Binding a loop-rich site on a DUF4325 domain-containing protein

A surface made mostly of loops, with an aromatic ring and several small residues set among arginines, poses a mixed chemical problem: a binder has to cover the nonpolar parts while leaving the charges paired or in water. Here that surface belonged to a DUF4325 domain-containing protein from Hyphomicrobiales, and its partner was a helical minibinder of 81 residues.

Target sequence: MSAQYLSIAKDFSRFPSGRFRSDGPNSGEAFREDHLAPKLKSGAQLVVNLDGVAGLPSSFLEEAFGGLVRHHDFSPSQLESLLRFEALTPRMQTYPKMIWGYIARATLSEVAR

Starting binder sequence: MSAAERLRNWMKENDFSREEIELILSILADADLKPQELLEALQEAKEEGDNLPVYAVQYVKAMGGPKAKVEREARIVKANQ

Predicted complex (target, then binder):
Amino acid sequence: MSAQYLSIAKDFSRFPSGRFRSDGPNSGEAFREDHLAPKLKSGAQLVVNLDGVAGLPSSFLEEAFGGLVRHHDFSPSQLESLLRFEALTPRMQTYPKMIWGYIARATLSEVAR
Amino acid sequence: MSAAERLRNWMKENDFSREEIELILSILADADLKPQELLEALQEAKEEGDNLPVYAVQYVKAMGGPKAKVEREARIVKANQ
């Protein structure tokens, strides 16, 4: 079964911004609900390409990816098996580690509840 | 030389107006955005042939969050005239 492919810049926005839909159409919530969650729930691997965006705000990333844990009950082990990042542009190569950090922190917060 | 000084010099060399430079640097500081990251994004935008002052406005609007919203947008748009 081949992996699914999702480009933030090409499939969503070159200028991701904000946390919730109320912040605007290019928010982390919008990206999560309209693109990430549906593709991950199929059970196939998903490659997310990070290249081509102007930047990736912390609130966007935390809501998009940490929100998978909070709102869709994904575990870190499920996400580690399904989710891959592609970052060919050097300045984008720091983001995968940040994203996995948000996933881990969201998991710890759910356990502590 | 600080990243903010490198960004300022780069913008001068790339035909940003003094008003545009001051406004962009002010928003970066207010929103605690890293000048080095904007510099690298602008260098890539230049290679892609983007309109650089327009691109910089879009960058700070997206990355700056609520603090960079309506009032800052109006000031940036005015500065881009």
């Amino acid at each position: 079964m081949s992996a699914q492919y999702l480009s933030i810049a090409k499939d969503f926005s070159r200028f991701p911004s904000g946390r919730f839909r109320s912040d605007g159409p290019n928010s982390g919530e919008a990206f999560r609900e309209d693109h990430l969650a549906p593709k991950l729930k199929s059970g196939a691997q998903l490659v997310v390409n990070l290249d081509g965006v102007a930047g990736l705000p912390s609130s966007f990333l935390e809501e998009a990816f940490g929100g998978l844990v909070r709102h869709h009950d994904f575990s870190p082990s499920q996400l580690e098996s399904l989710l891959r990042f592609e970052a060919l542009t050097p300045r984008m190569q720091t983001y995968p580690k940040m994203i996995w950090g948000y996933i881990a922190r969201a998991t710890l917060s759910e356990v502590a509840r | 030389m600080s990243a903010a000084e490198r960004l300022r010099n780069w913008m001068k060399e790339n035909d940003f107006s003094r008003e545009e430079i001051e406004l962009i640097l002010s928003i970066l500081a207010d929103a605690d955005l890293k000048p080095q990251e904007l510099l690298e994004a602008l260098q890539e935008a230049k290679e892609e042939g983007d309109n650089l002052p327009v691109y910089a406005v879009q960058y700070v609007k997206a990355m700056g969050g609520p603090k960079a919203k309506v009032e800052r947008e109006a000031r940036i748009v005015k500065a881009n005239q």

All structures and outcomes were computed rather than measured, with each effect judged by comparing predicted interfaces. Each variant was built on the baseline, the best design up to that point, and ranked against it. Changes always refer to the binder.

The first variant made the change Ala62→Ser in helix 4, where alanine lay against target Phe15 and formed a backbone hydrogen bond to target Ser17. It ranked far worse. No reliable binding arrangement was predicted, so the contacts could not explain why one added hydroxyl cost so much.

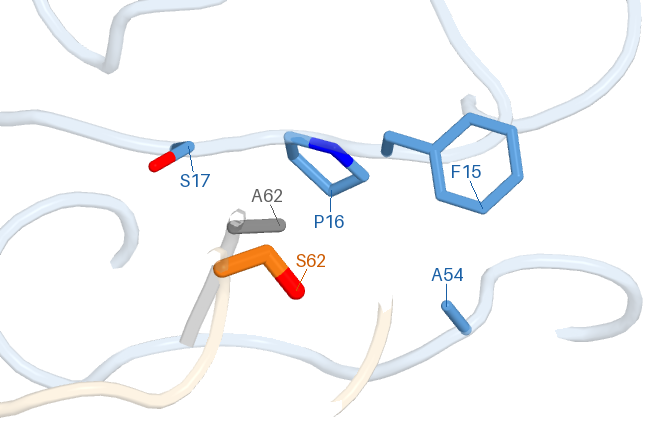
Ala62→Ser, with the old side chain in gray, the new one in orange, and target Phe15, Pro16, Ser17 and Ala54 in blue. Only one of the repeated predictions is pictured each time, with dashes for its possible hydrogen bonds; only those that persist from model to model count as bonds in the text.

Lys69→His replaced a helix 5 lysine that only grazed target Asp23. This variant ranked much worse, and its placement on the target was uncertain. Histidine is shorter and mostly neutral, so it may have given up an attraction to the aspartate.

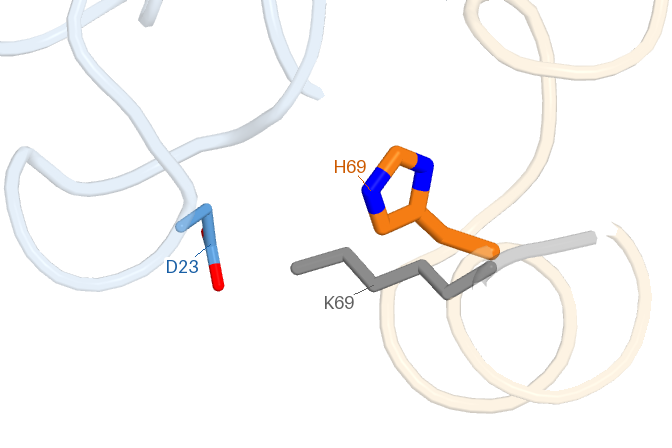
Lys69→His near target Asp23, overlaid on the baseline pose.

The next variant combined Glu40→Asn, Gln58→Glu and Tyr59→Thr. Glu40 in helix 3 brushed target Arg91, while in helix 4 Gln58 rested on target Phe15 and Tyr59 on target Ala54. The combination ranked far worse and gave no dependable complex. Losing the tyrosine ring or placing a charge against phenylalanine could have hurt, but neither effect was isolated.

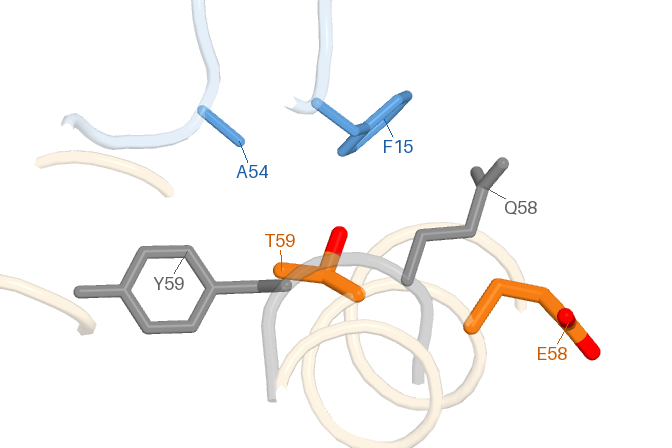
Tyr59→Thr and Gln58→Glu with target Phe15 and Ala54, overlaid on the baseline pose.

Arg8→Tyr, Gln58→Glu and Ala62→Ser came together. Arg8 in helix 1 had no lasting target contact, whereas Gln58 and Ala62 both leaned on target Phe15. The variant ranked far below the baseline, with no clear docking position. Shielding a carboxylate from water beside that ring may have been costly, although Ala62→Ser alone had already produced a large loss.

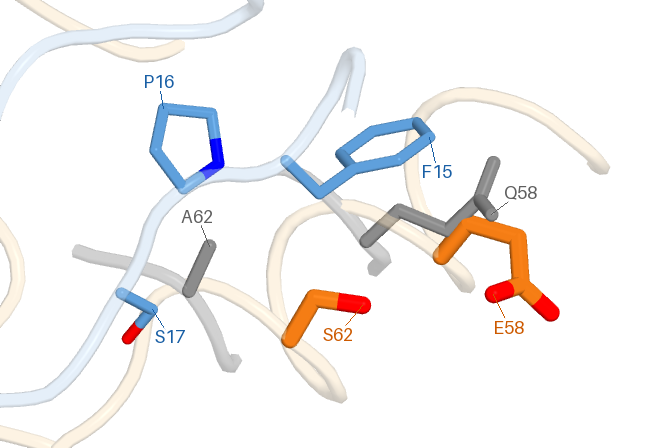
Ala62→Ser and Gln58→Glu beside target Phe15, Pro16 and Ser17.

Another variant joined Asp15→Gly and Glu37→Met with Ala62→Ser. Neither Asp15, in a loop, nor Glu37, in helix 3, consistently touched the target; Ala62 met target Phe15 and Ser17. This set ranked better, and all three changes entered the baseline. Ser62 kept the packing and the backbone hydrogen bond, Gly15 made no steady contact, and Met37 just reached target Tyr95. Methionine may have offered that ring a nonpolar partner, or glycine may have eased the loop. Neither could be credited alone, but the effect of serine evidently depended on the surrounding sequence.

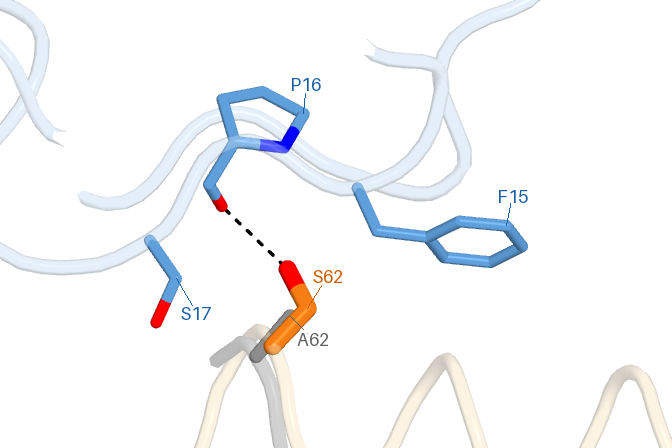
Ala62→Ser with target Phe15, Pro16 and Ser17.

Glu44→Leu altered the helix 3 residue that formed a salt bridge with target Arg91. The result ranked far worse, and the binder could no longer be placed with confidence. Leucine cannot pair with a positive charge, making the lost salt bridge the likely cause.

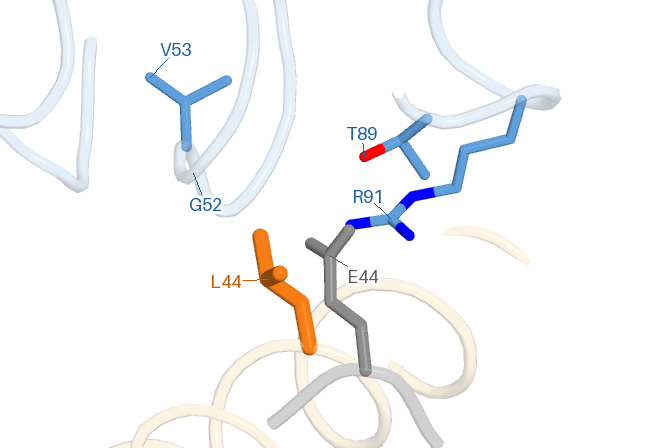
Glu44→Leu among target Gly52, Val53, Thr89 and Arg91.

Glu44→Leu was then combined with Tyr59→His and Met63→Phe. Glu44 paired with target Arg91, Tyr59 covered target Ala54, and Met63 in helix 4 lay along target Gly55, Leu56 and Pro57. Together they ranked much worse, leaving the complex poorly defined. Beyond the missing charge pair, a rigid phenyl ring may have followed the target loop less well than flexible methionine.

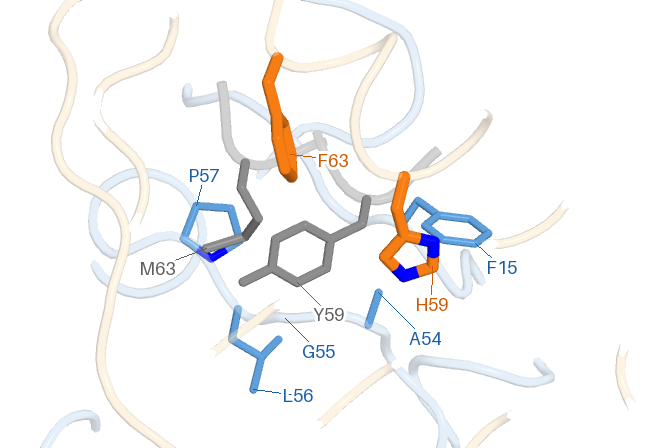
Met63→Phe and Tyr59→His with target Phe15 and Ala54 through Pro57, overlaid on the baseline pose.

Pro66→Lys changed a loop residue in glancing contact with target Asp23. It ranked far worse. No trustworthy arrangement emerged, despite the prospect of a new charge pair. Proline restricts the backbone, and it may have helped set the turn between helices 4 and 5.

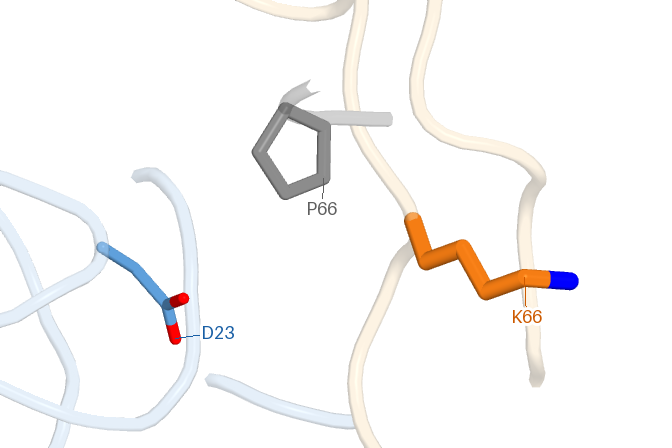
Pro66→Lys near target Asp23, overlaid on the baseline pose.

In helix 2, Asp30→Glu added one methylene group to a side chain with no regular target contact. The variant ranked far worse and had no settled position on the target. Interface contacts did not explain this; an effect on the binder's own structure was one possibility.

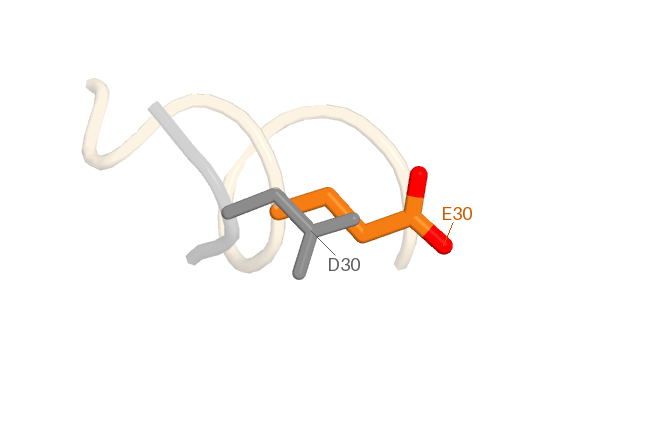
Asp30→Glu overlaid on the baseline pose, with no target residue close enough to draw.

Ala41→Val enlarged a helix 3 residue that lightly touched target Ala54 and Arg91. The ranking was much worse, and the binding geometry became uncertain. Valine branches close to the backbone and favors helices less than alanine, so it may have crowded the interface or unsettled the helix carrying Glu44.

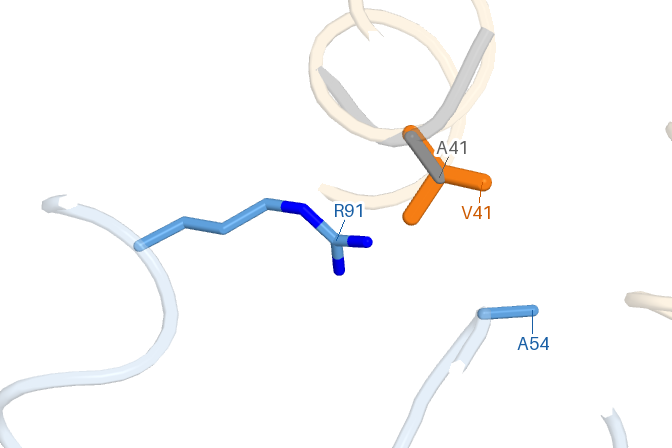
Ala41→Val with target Ala54 and Arg91, overlaid on the baseline pose.

Val54→Glu introduced a charge in helix 4, at a position without steady target contact. It ranked better and was carried forward. Glu54 made no consistent contact either, so direct interactions did not account for the gain. Extra negative charge might have suited a site bearing target Arg14 and Arg91 from a distance.

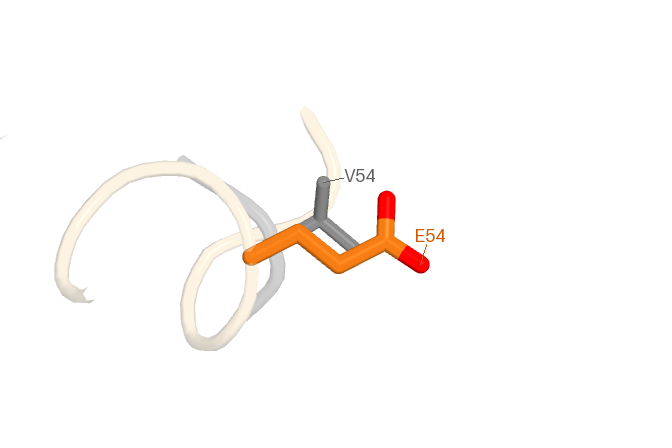
Val54→Glu, with no target residue near enough to show.

Met37→Phe, Glu44→Gln and Tyr59→Ser formed the next variant. Met37 skimmed target Arg91 and Tyr95, Glu44 both lay against Arg91 and paired with its charge, and Tyr59 sat on target Ala54. This variant ranked far worse, with no convincing complex. Glutamine keeps roughly the shape of glutamate without its charge, so the loss was consistent with a need for the salt bridge, though either other change could have been responsible.

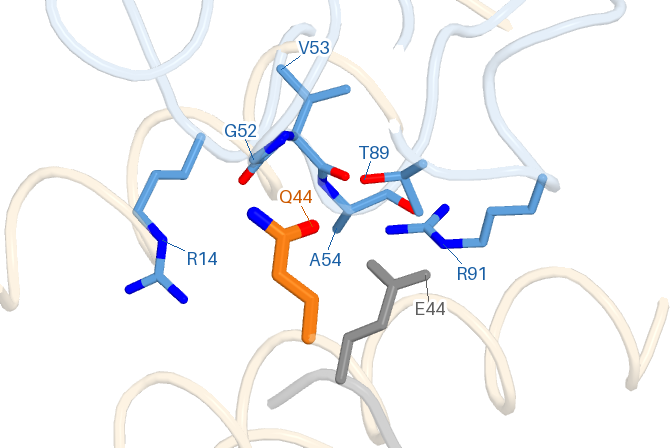
Glu44→Gln with target residues including Arg14, Thr89 and Arg91, overlaid on the baseline pose.

Tyr59→Ile changed only the residue covering target Ala54. It ranked far worse, and the predicted docking was unreliable. Nonpolar character alone was apparently insufficient: a broad, flat ring may cover a small alanine and its neighboring backbone better than a branched chain. The losses with threonine, histidine and serine fitted that reading, although each had come with other changes.

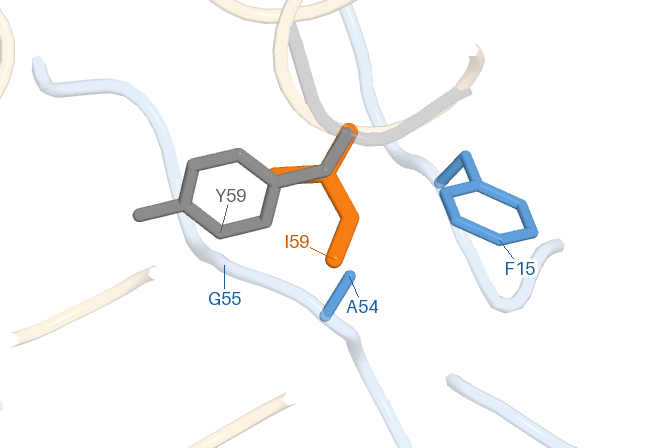
Tyr59→Ile with target Phe15, Ala54 and Gly55, overlaid on the baseline pose.

Glu73→Leu removed a charge from helix 5, where glutamate had no persistent contact with the target. The variant ranked better and became the baseline. Leu73 gained no such contact, leaving the improvement unexplained at the interface. Leucine favors helices and might have steadied the binder's own packing.

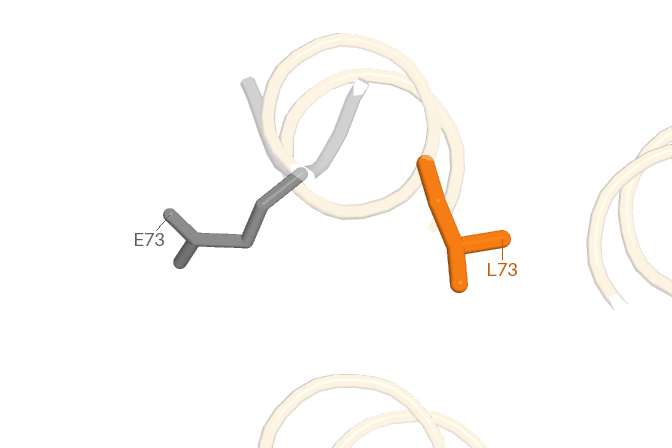
Ser62→Ile

Ser62→Ile placed a larger, nonpolar side chain where serine touched target Phe15 and made a backbone hydrogen bond to target Ser17. It ranked about the same, so Ser62 stayed. Isoleucine packed against target Phe15, Ser17, Gly55 and Pro57, but the hydrogen bond was gone. Wider packing may have roughly offset the lost polar interaction.

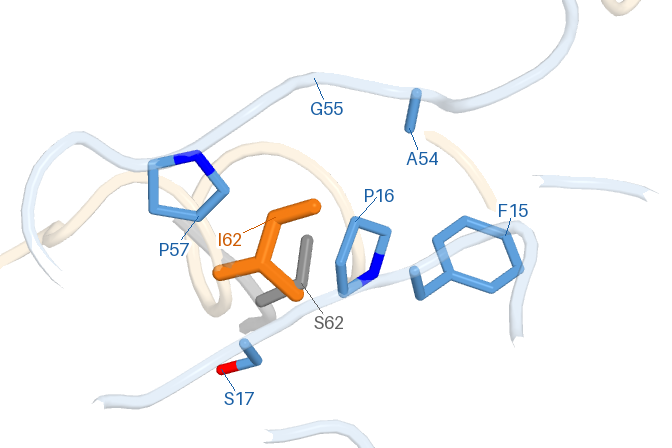
Ser62→Ile among target residues including Phe15, Ser17, Gly55 and Pro57.

Arg72→Glu reversed the charge of a helix 5 residue with no stable target contact. The ranking hardly moved, and the baseline kept arginine. Glu72 also stayed clear of the target, suggesting that added negative charge was not helpful everywhere on the binder.

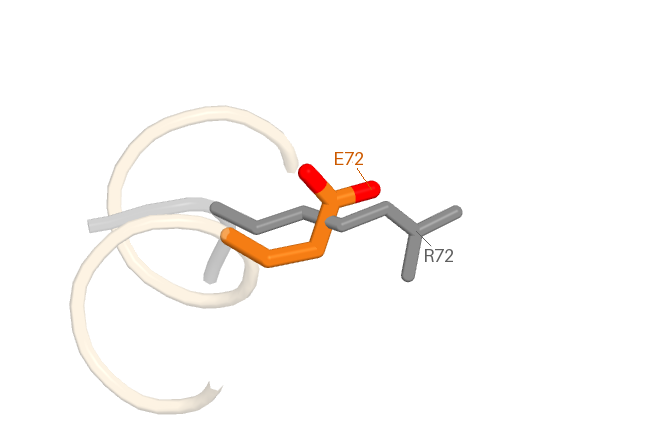
Arg72→Glu, with no target residue within drawing range.

Glu40→Asp, Tyr55→Arg and Lys61→Asn were made together. In this baseline Glu40 rested against target Arg91; in helix 4, Tyr55 packed against target Phe15 and Ala54, and Lys61 grazed target Ser17. The trio ranked much worse and yielded no reliable placement. Arginine at position 55 may have traded aromatic packing for repulsion from the target's arginines, but the two shortened side chains could also have contributed.

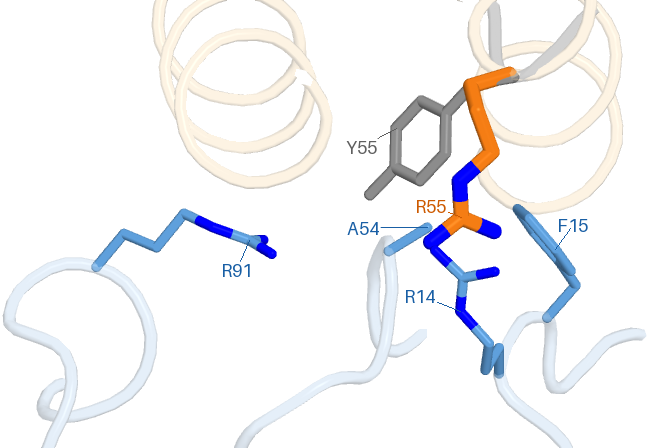
Tyr55→Arg with target Arg14, Phe15, Ala54 and Arg91, overlaid on the baseline pose.

Tyr55→Trp exchanged one aromatic residue for another at the contact with target Phe15 and Ala54. It ranked far worse, with the binder's position left in doubt. The larger indole may not have fitted, which, alongside the arginine variant, suggested a preference for the particular size and shape of tyrosine.

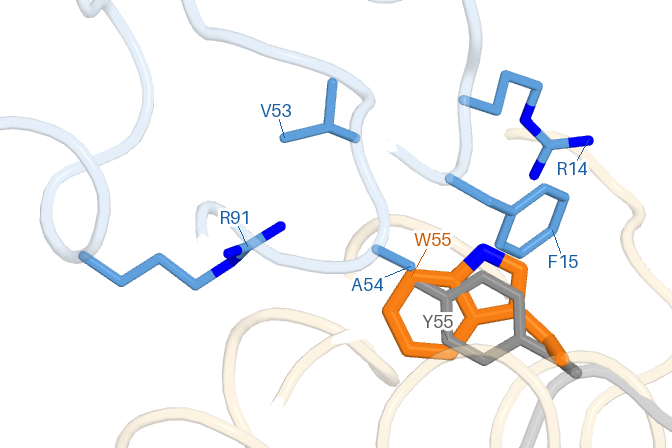
Tyr55→Trp among target Arg14, Phe15, Val53, Ala54 and Arg91.

The best design overall carried Asp15→Gly, Glu37→Met, Val54→Glu, Ala62→Ser and Glu73→Leu. It ranked far better than the start, and its interface was predicted with confidence.

Final binder sequence: MSAAERLRNWMKENGFSREEIELILSILADADLKPQMLLEALQEAKEEGDNLPEYAVQYVKSMGGPKAKVERLARIVKANQ

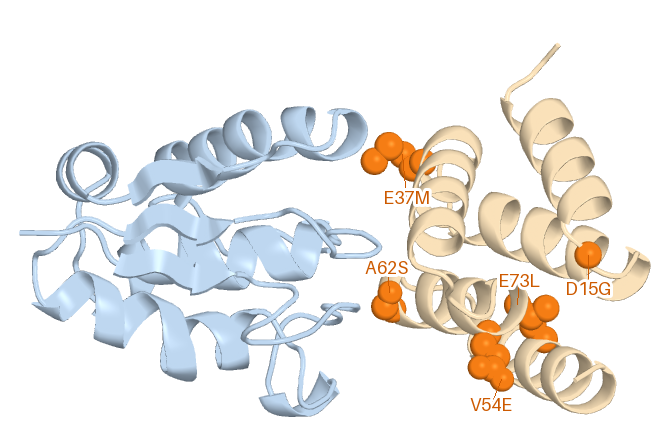
The whole final complex, with the target in pale blue, the binder in pale orange, and side chains that differ from the start as orange spheres.

For this target, the predictions favored a binder that covered the loops with helix 4. Tyr55 lay on target Phe15 and Ala54, Tyr59 on target Ala54, neutral Gln58 on target Phe15, and flexible Met63 along target Gly55, Leu56 and Pro57. Single changes supported tyrosine at both 55 and 59, while the evidence for Gln58 and Met63 came only from combinations. In the later baseline, position 62 accepted either serine with its backbone hydrogen bond or isoleucine with broader packing.

The predictions also favored acidic partners for the target's arginines. Binder Glu44 paired with target Arg91, with Glu40 packed alongside and Met37 resting on target Arg91 and Tyr95. Binder Asp50, never varied, paired with target Arg14. Outside the direct contacts, Glu54 and Leu73 were preferred. The changes to avoid, by these predictions, were removing the charge at 44, replacing either interface tyrosine, and putting a branched residue at 41, with caution also due at Asp30, Pro66 and Lys69, where little or no target contact did not mean freedom to change.